# Reading an Antibody Interface Through Its Edits: The AXH Domain-Containing Protein

The target is a bacterial AXH domain-containing protein.

Target sequence: MVYYCNARGDSPVEEFLDTLDRKAFIKVAAFIQYLAEQGPNLHRPYSDHVRGFLRELRIGSGGNSVRVLYCFMTGSKIVLLHGFLKKDQALRASDIELAENRMRDWKSRIGVESK

Starting design, an antibody Fv with each chain numbered sequentially from its first residue: VH: QVQLVQSGAEVKKPGSSVKVSCKASGGSFSNVLIGWVRQAPGQGLEWVGSVIPIYGTANYARKFQGRVTITADKSSNIAYMELTSLRFEDTAVYYCARSEIPEYLLLLGKPFFNFDVWGQGTTVTVSS VL: QSALTQPPSASGSPGQSVTISCTGTYNDVNRFDGVSWYQQHAGKVPKLMIFEDSQRPSGVPDRFSGSKSGNTASLTVSGLQAEDEADYYCSSTIRKPKSLVFGGGTKLTVL

The predicted pose of the binder on its target:
Amino acid sequence: MVYYCNARGDSPVEEFLDTLDRKAFIKVAAFIQYLAEQGPNLHRPYSDHVRGFLRELRIGSGGNSVRVLYCFMTGSKIVLLHGFLKKDQALRASDIELAENRMRDWKSRIGVESK
Amino acid sequence: QVQLVQSGAEVKKPGSSVKVSCKASGGSFSNVLIGWVRQAPGQGLEWVGSVIPIYGTANYARKFQGRVTITADKSSNIAYMELTSLRFEDTAVYYCARSEIPEYLLLLGKPFFNFDVWGQGTTVTVSS
Amino acid sequence: QSALTQPPSASGSPGQSVTISCTGTYNDVNRFDGVSWYQQHAGKVPKLMIFEDSQRPSGVPDRFSGSKSGNTASLTVSGLQAEDEADYYCSSTIRKPKSLVFGGGTKLTVL
Repeated sequence: MVYYCNARGDSPVEEFLDTLDRKAFIKVAAFIQYLAEQGPNLHRPYSDHVRGFLRELRIGSGGNSVRVLYCFMTGSKIVLLHGFLKKDQALRASDIELAENRMRDWKSRIGVESK
Repeated sequence: QVQLVQSGAEVKKPGSSVKVSCKASGGSFSNVLIGWVRQAPGQGLEWVGSVIPIYGTANYARKFQGRVTITADKSSNIAYMELTSLRFEDTAVYYCARSEIPEYLLLLGKPFFNFDVWGQGTTVTVSS
Repeated sequence: QSALTQPPSASGSPGQSVTISCTGTYNDVNRFDGVSWYQQHAGKVPKLMIFEDSQRPSGVPDRFSGSKSGNTASLTVSGLQAEDEADYYCSSTIRKPKSLVFGGGTKLTVL
């Protein structure tokens, strides 16, 4: 399990998680741990395919709908790409595109491949 | 039982450096945070900094930033705190302490400050 | 000044309850890993009494209880005993930078 980091070492996902109140953070962290345990076997309603290699982790807490976009990489790595509060029933194109850009950046800089 | 055993007392001159060791026995550094806390004579507890040995990441109190280095050696289960440019006010007992990090926080690289095991303390005296 | 404020002293008679407060600035007390309380007898190493606002480690009597409301955490010692005479420190995690802060400490005297 790793965070996506930009070339300067900033982790937008970690920053997003730090904005959550304690109760929401604990629940999101528990779901991330469950993802780490289940790997590719995690399925609906906890996770879903988005497009290409991109997947979403779904967390409801206190009326909020938290999403963490992630992908699998070579070497049994799970890369957390983008975290946000889902406001609409469908994922926004801007969130999907941001996660895809981060996935490409990570692959290029670290020298890993999507699975 | 987990125990933390620290190196012996030190007497140092102003401007010098001290390096205190903290060895864990009866446990490992795999899922822990090692913290350093000092207590000047008659004063309260003051956090100096910490390290998560499995990641090698260290964090320091702002007061000590630039003068302290905290490290850990996973293979030997020893953590170290080095304090440089010593001053008279650095005279204190220096404790190491251990916090076992829940796996969900460890996976996220988050500190967990729950010091349930303490070393015996190392007295550092700064005197000319 | 400390980010966590405790009264410098507290006292009570045997059998009474005493509450020690720990007040943070802004949201210090509402950090994700919660508030811890440490007991330190004179000349001894500190001992963890409460973690995550209200959890007791194994071996800590249930007459020690912790709570948190807003920016204030409280340690309550009920059924006060002579052995409870000690210094008590609260602590809390600061998320950015990832750090720990202690309160100034409270000397509890058993009358």

Every structure here was modelled, and whether each change helped or hurt binding was computed, not confirmed by measurement.

## CDR-H3 Leucine 108 and the Light-Chain Loops

For the heavy-chain L108D + light-chain R95Q variant, the predicted binding affinity declined sharply. In the starting design, heavy-chain Leu108, in CDR-H3, packed against target Tyr3, Phe25, Ala29 and Ile32, and its backbone hydrogen-bonded to Tyr3. Light-chain Arg95, in CDR-L3, hydrogen-bonded to the backbone of target Asp18 and Leu20. The model could not place the variant reliably, so its new contacts cannot be read. A charged aspartate probably suited this largely nonpolar surface poorly, but the loss cannot be divided between the two edits. The starting design remained the baseline.

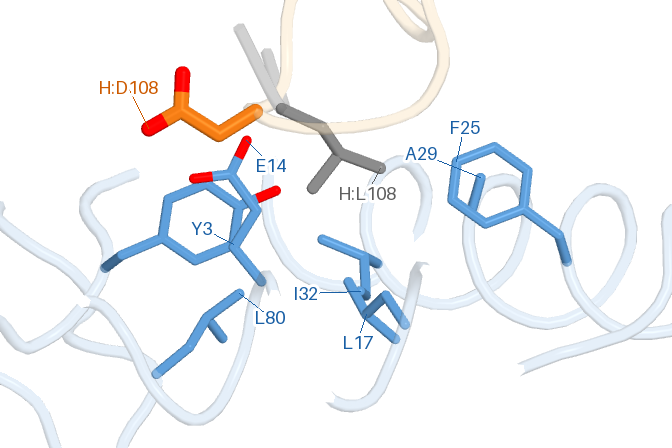
Heavy-chain L108D laid onto the earlier design's pose, with the old side chain gray, the new one orange and target residues, including Tyr3, Phe25, Ala29 and Ile32, blue. Each close-up shows one of several predicted models, with close polar atoms joined by dashes; the text counts only contacts that most of the models share.

Binding with heavy-chain L108V + light-chain F32E was predicted to worsen greatly. Valine kept the nonpolar character of Leu108 but was smaller. Light-chain Phe32, in CDR-L1, had packed on target Phe25, and glutamate replaced that aromatic ring with a charge. Again the model gave no trustworthy placement. Losing nonpolar surface at both positions may have contributed, though neither edit was tested alone. The baseline was unchanged.

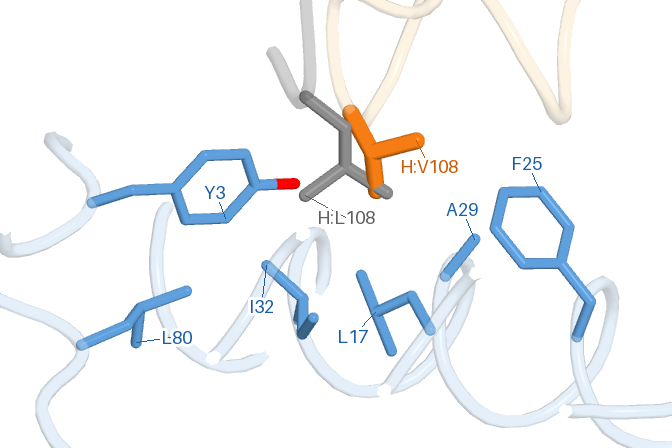
Heavy-chain L108V, shown with target Tyr3, Phe25, Ala29 and Ile32.

When light-chain F32W + light-chain K98Y was put into the binder, predicted affinity for the target rose. Trp32 still packed on target Phe25, and its backbone gained a hydrogen bond to Arg22. In CDR-L3, Lys98 had formed a salt bridge with target Glu14; Tyr98 instead packed on and hydrogen-bonded to Asp18. The salt bridge between light-chain Glu52 and target Arg22 disappeared. The larger aromatic surface at position 32 may have helped, but the pair was judged only as a whole. Both edits were carried forward into a new baseline.

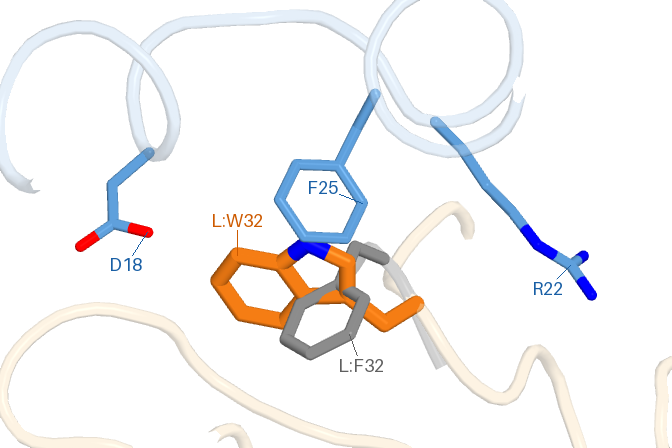
Light-chain F32W, shown with target Asp18, Arg22 and Phe25.

## Heavy-Chain Position 110 and Its Acidic Neighbors

Heavy-chain E103D + K110Y was predicted to be unfavorable for binding. Both positions lie in CDR-H3. Glu103 had packed on and hydrogen-bonded to target Gln33, despite sitting near the like-charged Glu37; the shorter Asp103 scarcely reached Gln33. Lys110 had formed salt bridges with target Glu14 and Asp18 and packed on Phe25, whereas Tyr110 packed on Glu14 and Phe25. Light-chain Arg95 gained a salt bridge with Asp18. The weakened contact with Gln33 is a plausible cause, but this pair could not settle the matter. Neither edit was kept.

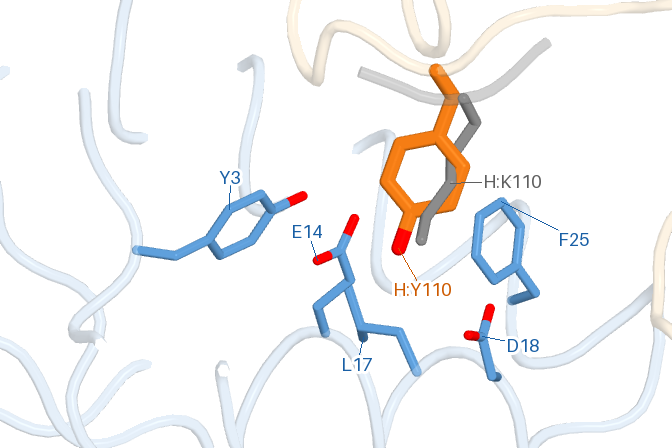
Heavy-chain K110Y, shown with target Glu14, Asp18 and Phe25.

The affinity of the heavy-chain K110Y + light-chain Y98K variant for the target was estimated to be much higher than that of the baseline. Tyr110 packed on target Glu14 and Phe25, and now also hydrogen-bonded to Asp18 and to the backbone of Glu14. Lys98 restored the salt bridge with Glu14. Elsewhere, heavy-chain Leu108 and light-chain Arg95 gained contacts with Leu17, and Arg95 also packed on Phe25. Tyrosine's mix of aromatic surface and polarity may have suited this site, with lysine supplying the positive charge nearby. The same K110Y edit had fared worse beside E103D, so its effect appeared to depend on its partners. Both edits joined the baseline.

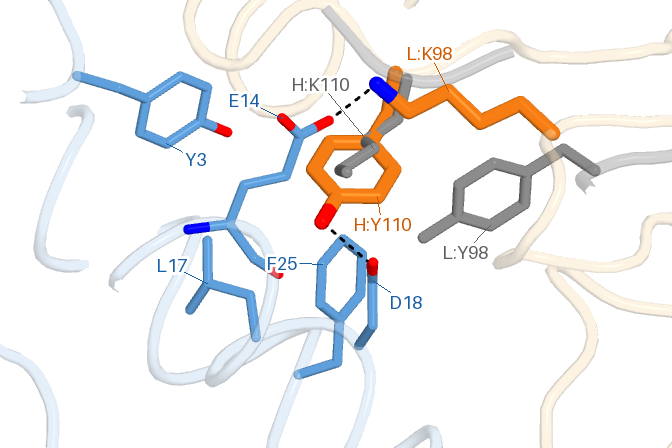
Heavy-chain K110Y and light-chain Y98K, shown with target Glu14, Asp18 and Phe25.

The predicted grip of the heavy-chain Y110R + light-chain R95Y variant on the target loosened greatly. Arg110 formed a salt bridge with target Asp18 and still packed on Phe25, but the contacts with Glu14 were gone. Light-chain Tyr95 packed on Asp18, whereas Arg95 had hydrogen-bonded to the backbone of Leu17 and Leu20 and packed on Phe25. A regained salt bridge between light-chain Glu52 and target Arg22 did not offset the change. The lost polar contacts may explain the result, without showing which edit mattered more. The baseline kept Tyr110 and Arg95.

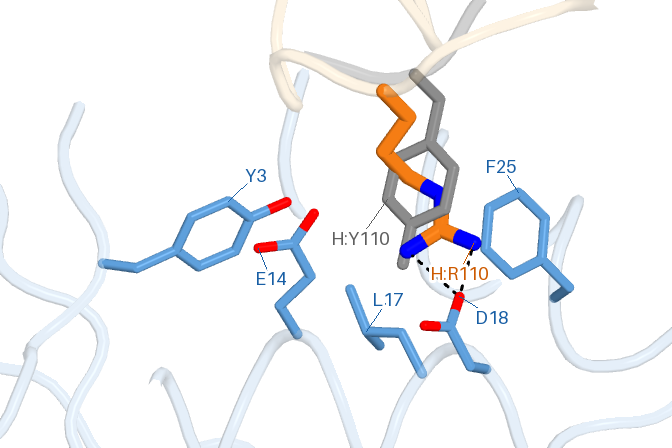
Heavy-chain Y110R, shown with target Glu14, Asp18 and Phe25.

## The Light Chain Around Target Arginine 22

For the light-chain D33E + R95K variant, the predicted binding affinity declined. Asp33, in CDR-L1, had made a hydrogen bond to target Arg22 through its backbone; Glu33 made no lasting contact. Lys95 still hydrogen-bonded to the backbone of Asp18 and Leu20 and packed on Asp18, but lost its contacts with Leu17 and Phe25. Keeping the same charge at both positions was evidently not enough to preserve the contacts, perhaps because the side chains differ in size. Neither edit was adopted.

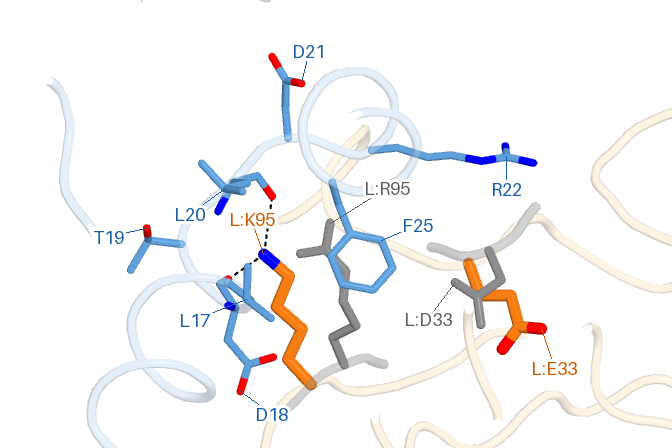
Light-chain R95K and D33E, shown with target Leu17, Asp18, Leu20, Arg22 and Phe25.

Binding with light-chain D53Y + R95K was predicted to worsen. Asp53, in CDR-L2, had formed a salt bridge with target Arg22; the uncharged Tyr53 could only pack against it. Lys95 hardly met Asp18 and no longer made the backbone hydrogen bonds of Arg95. Light-chain Lys98 gained a salt bridge with Asp18, yet the variant still fell short. Removing a negative charge opposite an arginine is a likely contributor, though R95K was present too. The baseline stood.

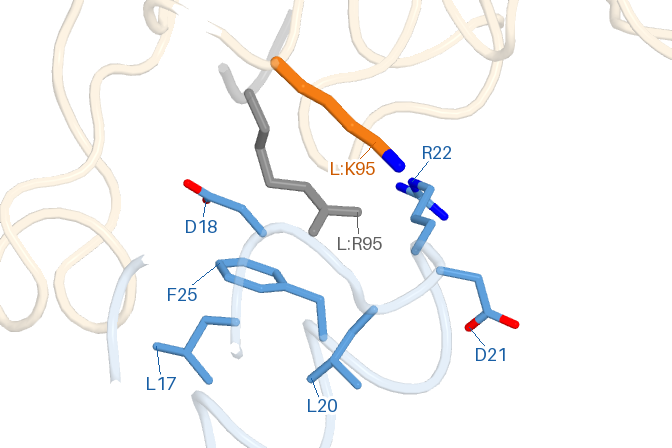
Light-chain R95K, shown with target Leu17, Asp18, Leu20 and Phe25.

## Along CDR-H3

When heavy-chain Y110I + light-chain N30Y was put into the binder, predicted affinity for the target fell sharply. Ile110 still packed on target Phe25 but lost every contact with Glu14 and Asp18. Light-chain Asn30, in CDR-L1, had only grazed Arg22, and Tyr30 made no stable contact. Isoleucine's nonpolar side chain cannot hydrogen-bond, which probably mattered here. The edits were set aside.

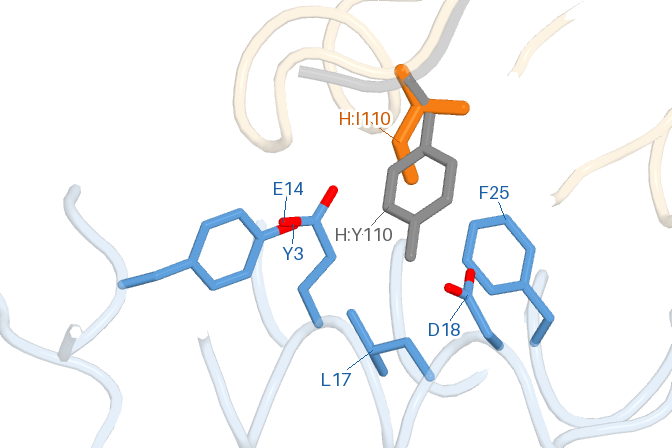
Heavy-chain Y110I, shown with target Glu14, Asp18 and Phe25.

Heavy-chain L107Y + light-chain G34I was predicted to be strongly unfavorable for binding. Leu107 had packed on target Gln33; Tyr107 packed on both Gln33 and Ala36. At light-chain position 34, in CDR-L1, both glycine and isoleucine touched Arg22 only marginally. Heavy-chain Tyr104 even gained a backbone hydrogen bond to Gln33, while light-chain Lys96 stopped packing on Asp18. These contacts do not account for so large a predicted loss. Leu107 and Gly34 were retained.

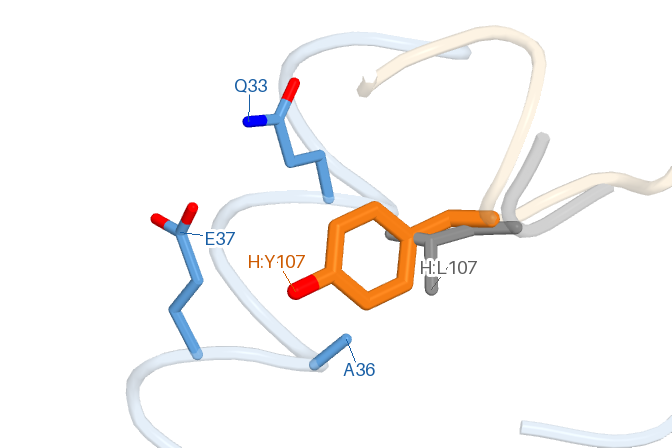
Heavy-chain L107Y, shown with target Gln33, Ala36 and Glu37.

The affinity of the heavy-chain Y104V + light-chain G34K variant for the target was estimated to be much lower than that of the baseline. Tyr104 had packed on target Ala29 and Gln33, and the smaller Val104 still touched both. Light-chain Lys34 made no stable contact, and the salt bridge between light-chain Asp53 and target Arg22 was lost. Valine's smaller surface may have weakened the packing, but the contacts alone leave the size of the drop unexplained. The baseline was unchanged.

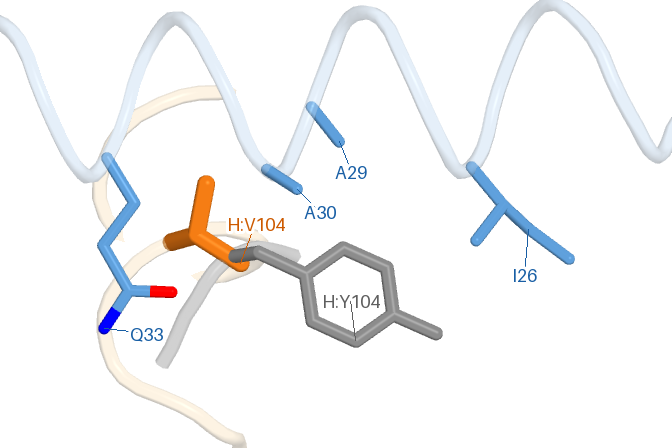
Heavy-chain Y104V, shown with target Ile26, Ala29, Ala30 and Gln33.

The predicted grip of the heavy-chain Y110P + light-chain D33W variant on the target loosened greatly. Neither new residue held a steady contact, and the whole binder shifted in the model. Tyr104 moved from target Ala29 and Gln33 to Ile26 and Ala30, the backbone hydrogen bond from Leu108 to Tyr3 vanished, and light-chain Trp32 now packed on Arg22. Proline offers neither an aromatic ring nor a polar side chain, a likely handicap at position 110, but the share due to D33W is unknown. Neither edit was carried forward.

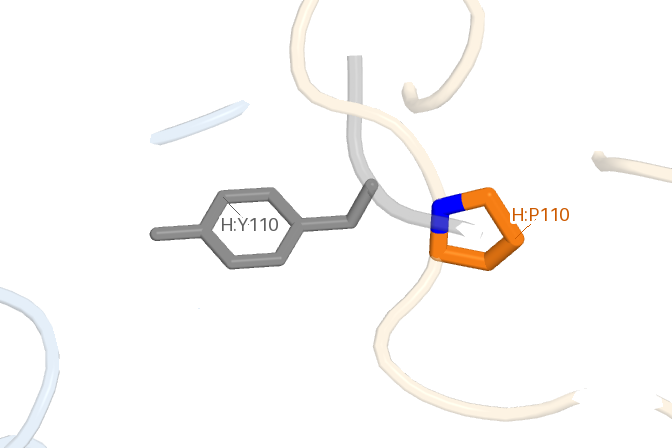
Heavy-chain Y110P, with the old binder laid onto the new pose and no target residue close enough to be drawn.

For the heavy-chain Y104D + L108S variant, the predicted binding affinity declined sharply. Tyr104 packed on target Ala29 and Gln33 in the baseline, and Leu108 on Tyr3, Leu17, Ala29 and Ile32. The model could not position the variant dependably. Both edits put small, polar side chains where larger ones had packed, which probably cost nonpolar contact. Tyr104 and Leu108 stayed.

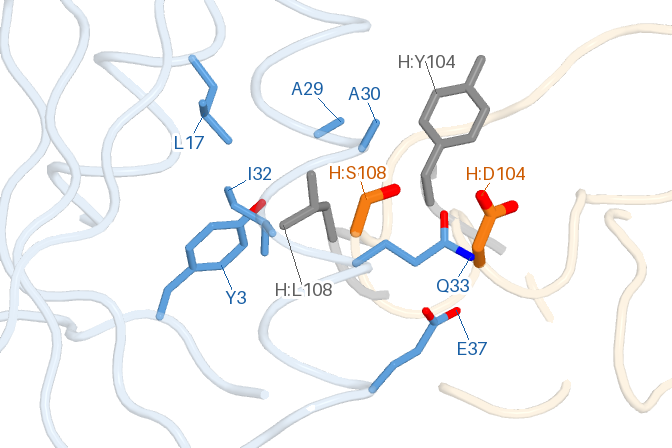
Heavy-chain L108S and Y104D laid onto the earlier design's pose, shown with target Tyr3, Ala29, Ile32 and Gln33.

Binding with heavy-chain L108F + light-chain R31V was predicted to worsen greatly. Phenylalanine kept position 108 nonpolar but made it bulkier. Light-chain Arg31, in CDR-L1, had lightly touched target Leu20 and Asp21, and valine removed its charge. No dependable pose emerged. Phenylalanine may simply have been too large for the space leucine filled, although R31V clouds that reading. The baseline kept both original residues.

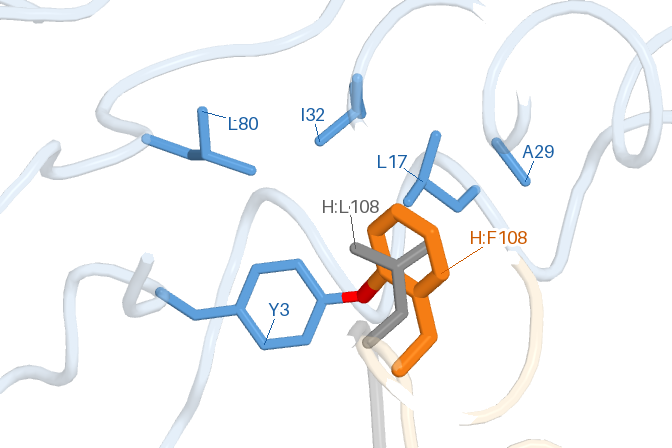
Heavy-chain L108F, shown with target Tyr3, Leu17, Ala29 and Ile32.

When heavy-chain E103G + Y110K was put into the binder, predicted affinity for the target fell. Gly103 lost the hydrogen bond to Gln33 and scarcely touched it. Lys110 formed salt bridges with target Glu14 and Asp18 and packed on Phe25. Heavy-chain Leu107 gained contacts with Met1 and Ile32, but light-chain Arg95 lost its hydrogen bonds to the backbone of Leu17 and Leu20. Glycine, having no side chain, could not replace glutamate's contact, a probable part of the loss. Neither edit was kept.

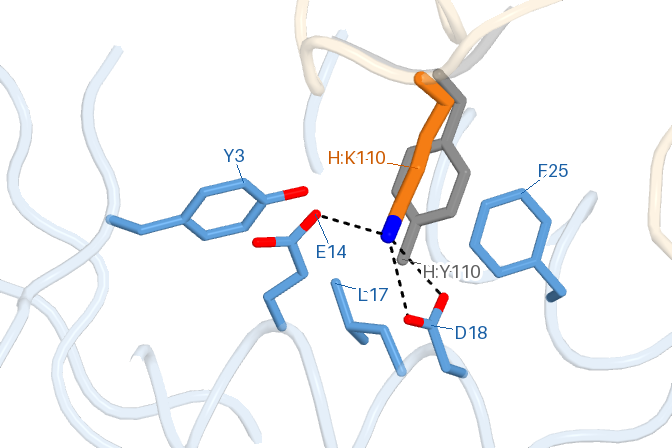
Heavy-chain Y110K, shown with target Glu14, Asp18 and Phe25.

## CDR-L1, CDR-L3 and the CDR-H3 Leucine

Light-chain W32L + T93E was predicted to be favorable for binding. Trp32 had only brushed target Arg22, and Leu32 made no lasting contact. In CDR-L3, Thr93 had touched nothing consistently, whereas Glu93 formed a salt bridge with Arg22. Tyr104 also gained packing on Ile26 and Ala30 and a backbone hydrogen bond to Gln33, while the salt bridge from light-chain Asp53 to Arg22 was lost. A new negative charge facing an arginine is a reasonable explanation, though W32L may have contributed. Both edits entered the baseline.

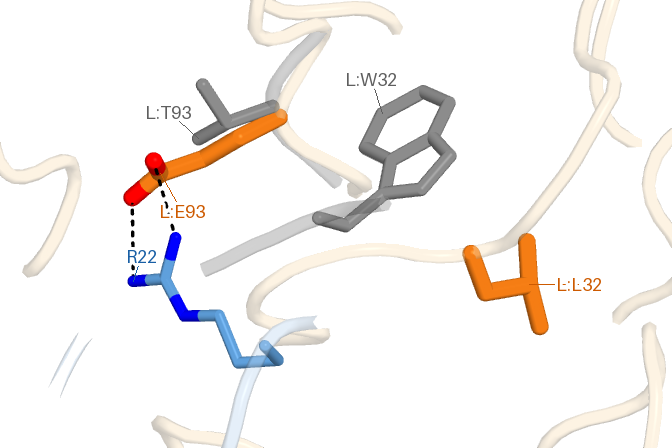
Light-chain W32L and T93E, with the old binder laid onto the new pose, shown with target Arg22.

The affinity of the heavy-chain L108V + light-chain R31D variant for the target was estimated to be much lower than that of the baseline. Val108 packed only on target Ile32, losing Tyr3 and Ala29 along with the backbone hydrogen bond to Tyr3. Light-chain Arg31 had by now hydrogen-bonded to the backbone of Asp18, Thr19 and Leu20; Asp31 made no steady contact. Valine's smaller side chain probably filled the site less well, but the loss of Arg31 confounds the comparison. The baseline held.

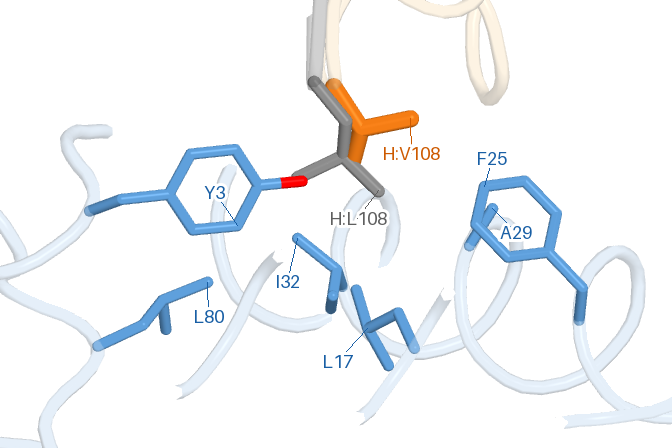
Heavy-chain L108V, shown with target Tyr3, Phe25, Ala29 and Ile32.

## The Resulting Design

The best predicted design was therefore the one that gained light-chain W32L + T93E. It differs from the start by heavy-chain K110Y and light-chain F32L + T93E; light-chain position 98 returned to its original lysine. Its binding was predicted to be much stronger than that of the starting design.

Final design: VH: QVQLVQSGAEVKKPGSSVKVSCKASGGSFSNVLIGWVRQAPGQGLEWVGSVIPIYGTANYARKFQGRVTITADKSSNIAYMELTSLRFEDTAVYYCARSEIPEYLLLLGYPFFNFDVWGQGTTVTVSS VL: QSALTQPPSASGSPGQSVTISCTGTYNDVNRLDGVSWYQQHAGKVPKLMIFEDSQRPSGVPDRFSGSKSGNTASLTVSGLQAEDEADYYCSSEIRKPKSLVFGGGTKLTVL

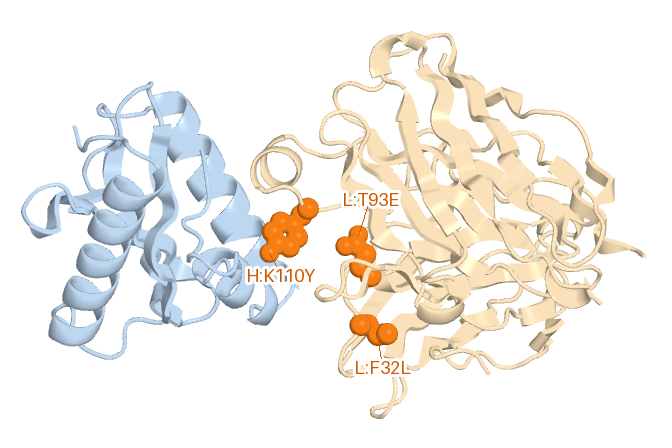
The whole final complex, with the target pale blue, the binder pale orange and the side chains that differ from the start shown as orange spheres.

## What This Target Wants From a Binder

The predictions favor a CDR-H3 that lays nonpolar and aromatic side chains along the target's helices. Heavy-chain position 108 appears to want leucine: aspartate, serine, valine and phenylalanine all belonged to much weaker predicted variants, although each was paired with another edit. Tyr104 and Leu107 also seem worth keeping, with the same reservation. Glu103 contacts Gln33, and both shorter replacements accompanied losses.

At heavy-chain position 110, tyrosine is favored because it combines contact with Phe25 and hydrogen bonding near Glu14 and Asp18. Lysine and arginine could form salt bridges there, yet neither improved on tyrosine in the pairs tried. Isoleucine and proline also came with large predicted losses.

On the light chain, target Arg22 calls for acidic neighbors. Glu93, Glu52 and Asp33 supply them in the final model, and edits at Asp33 and Asp53 accompanied declines. Arg95 reaches the backbone of Leu17 and Leu20, and glutamine, tyrosine and lysine never accompanied a gain there. Arg31 deserves similar care. Lys98 suits Glu14, though tyrosine at that position once formed part of an improved pair. Position 32 looks more permissive, since both tryptophan and leucine appeared in improved variants.

The predictions advise against polar or poorly sized replacements at Leu108, against giving up the acidic side chains around Arg22, and against assuming that a matching charge can stand in for a well-fitted side chain. Because every variant paired two edits, these remain preferences to test, one edit at a time.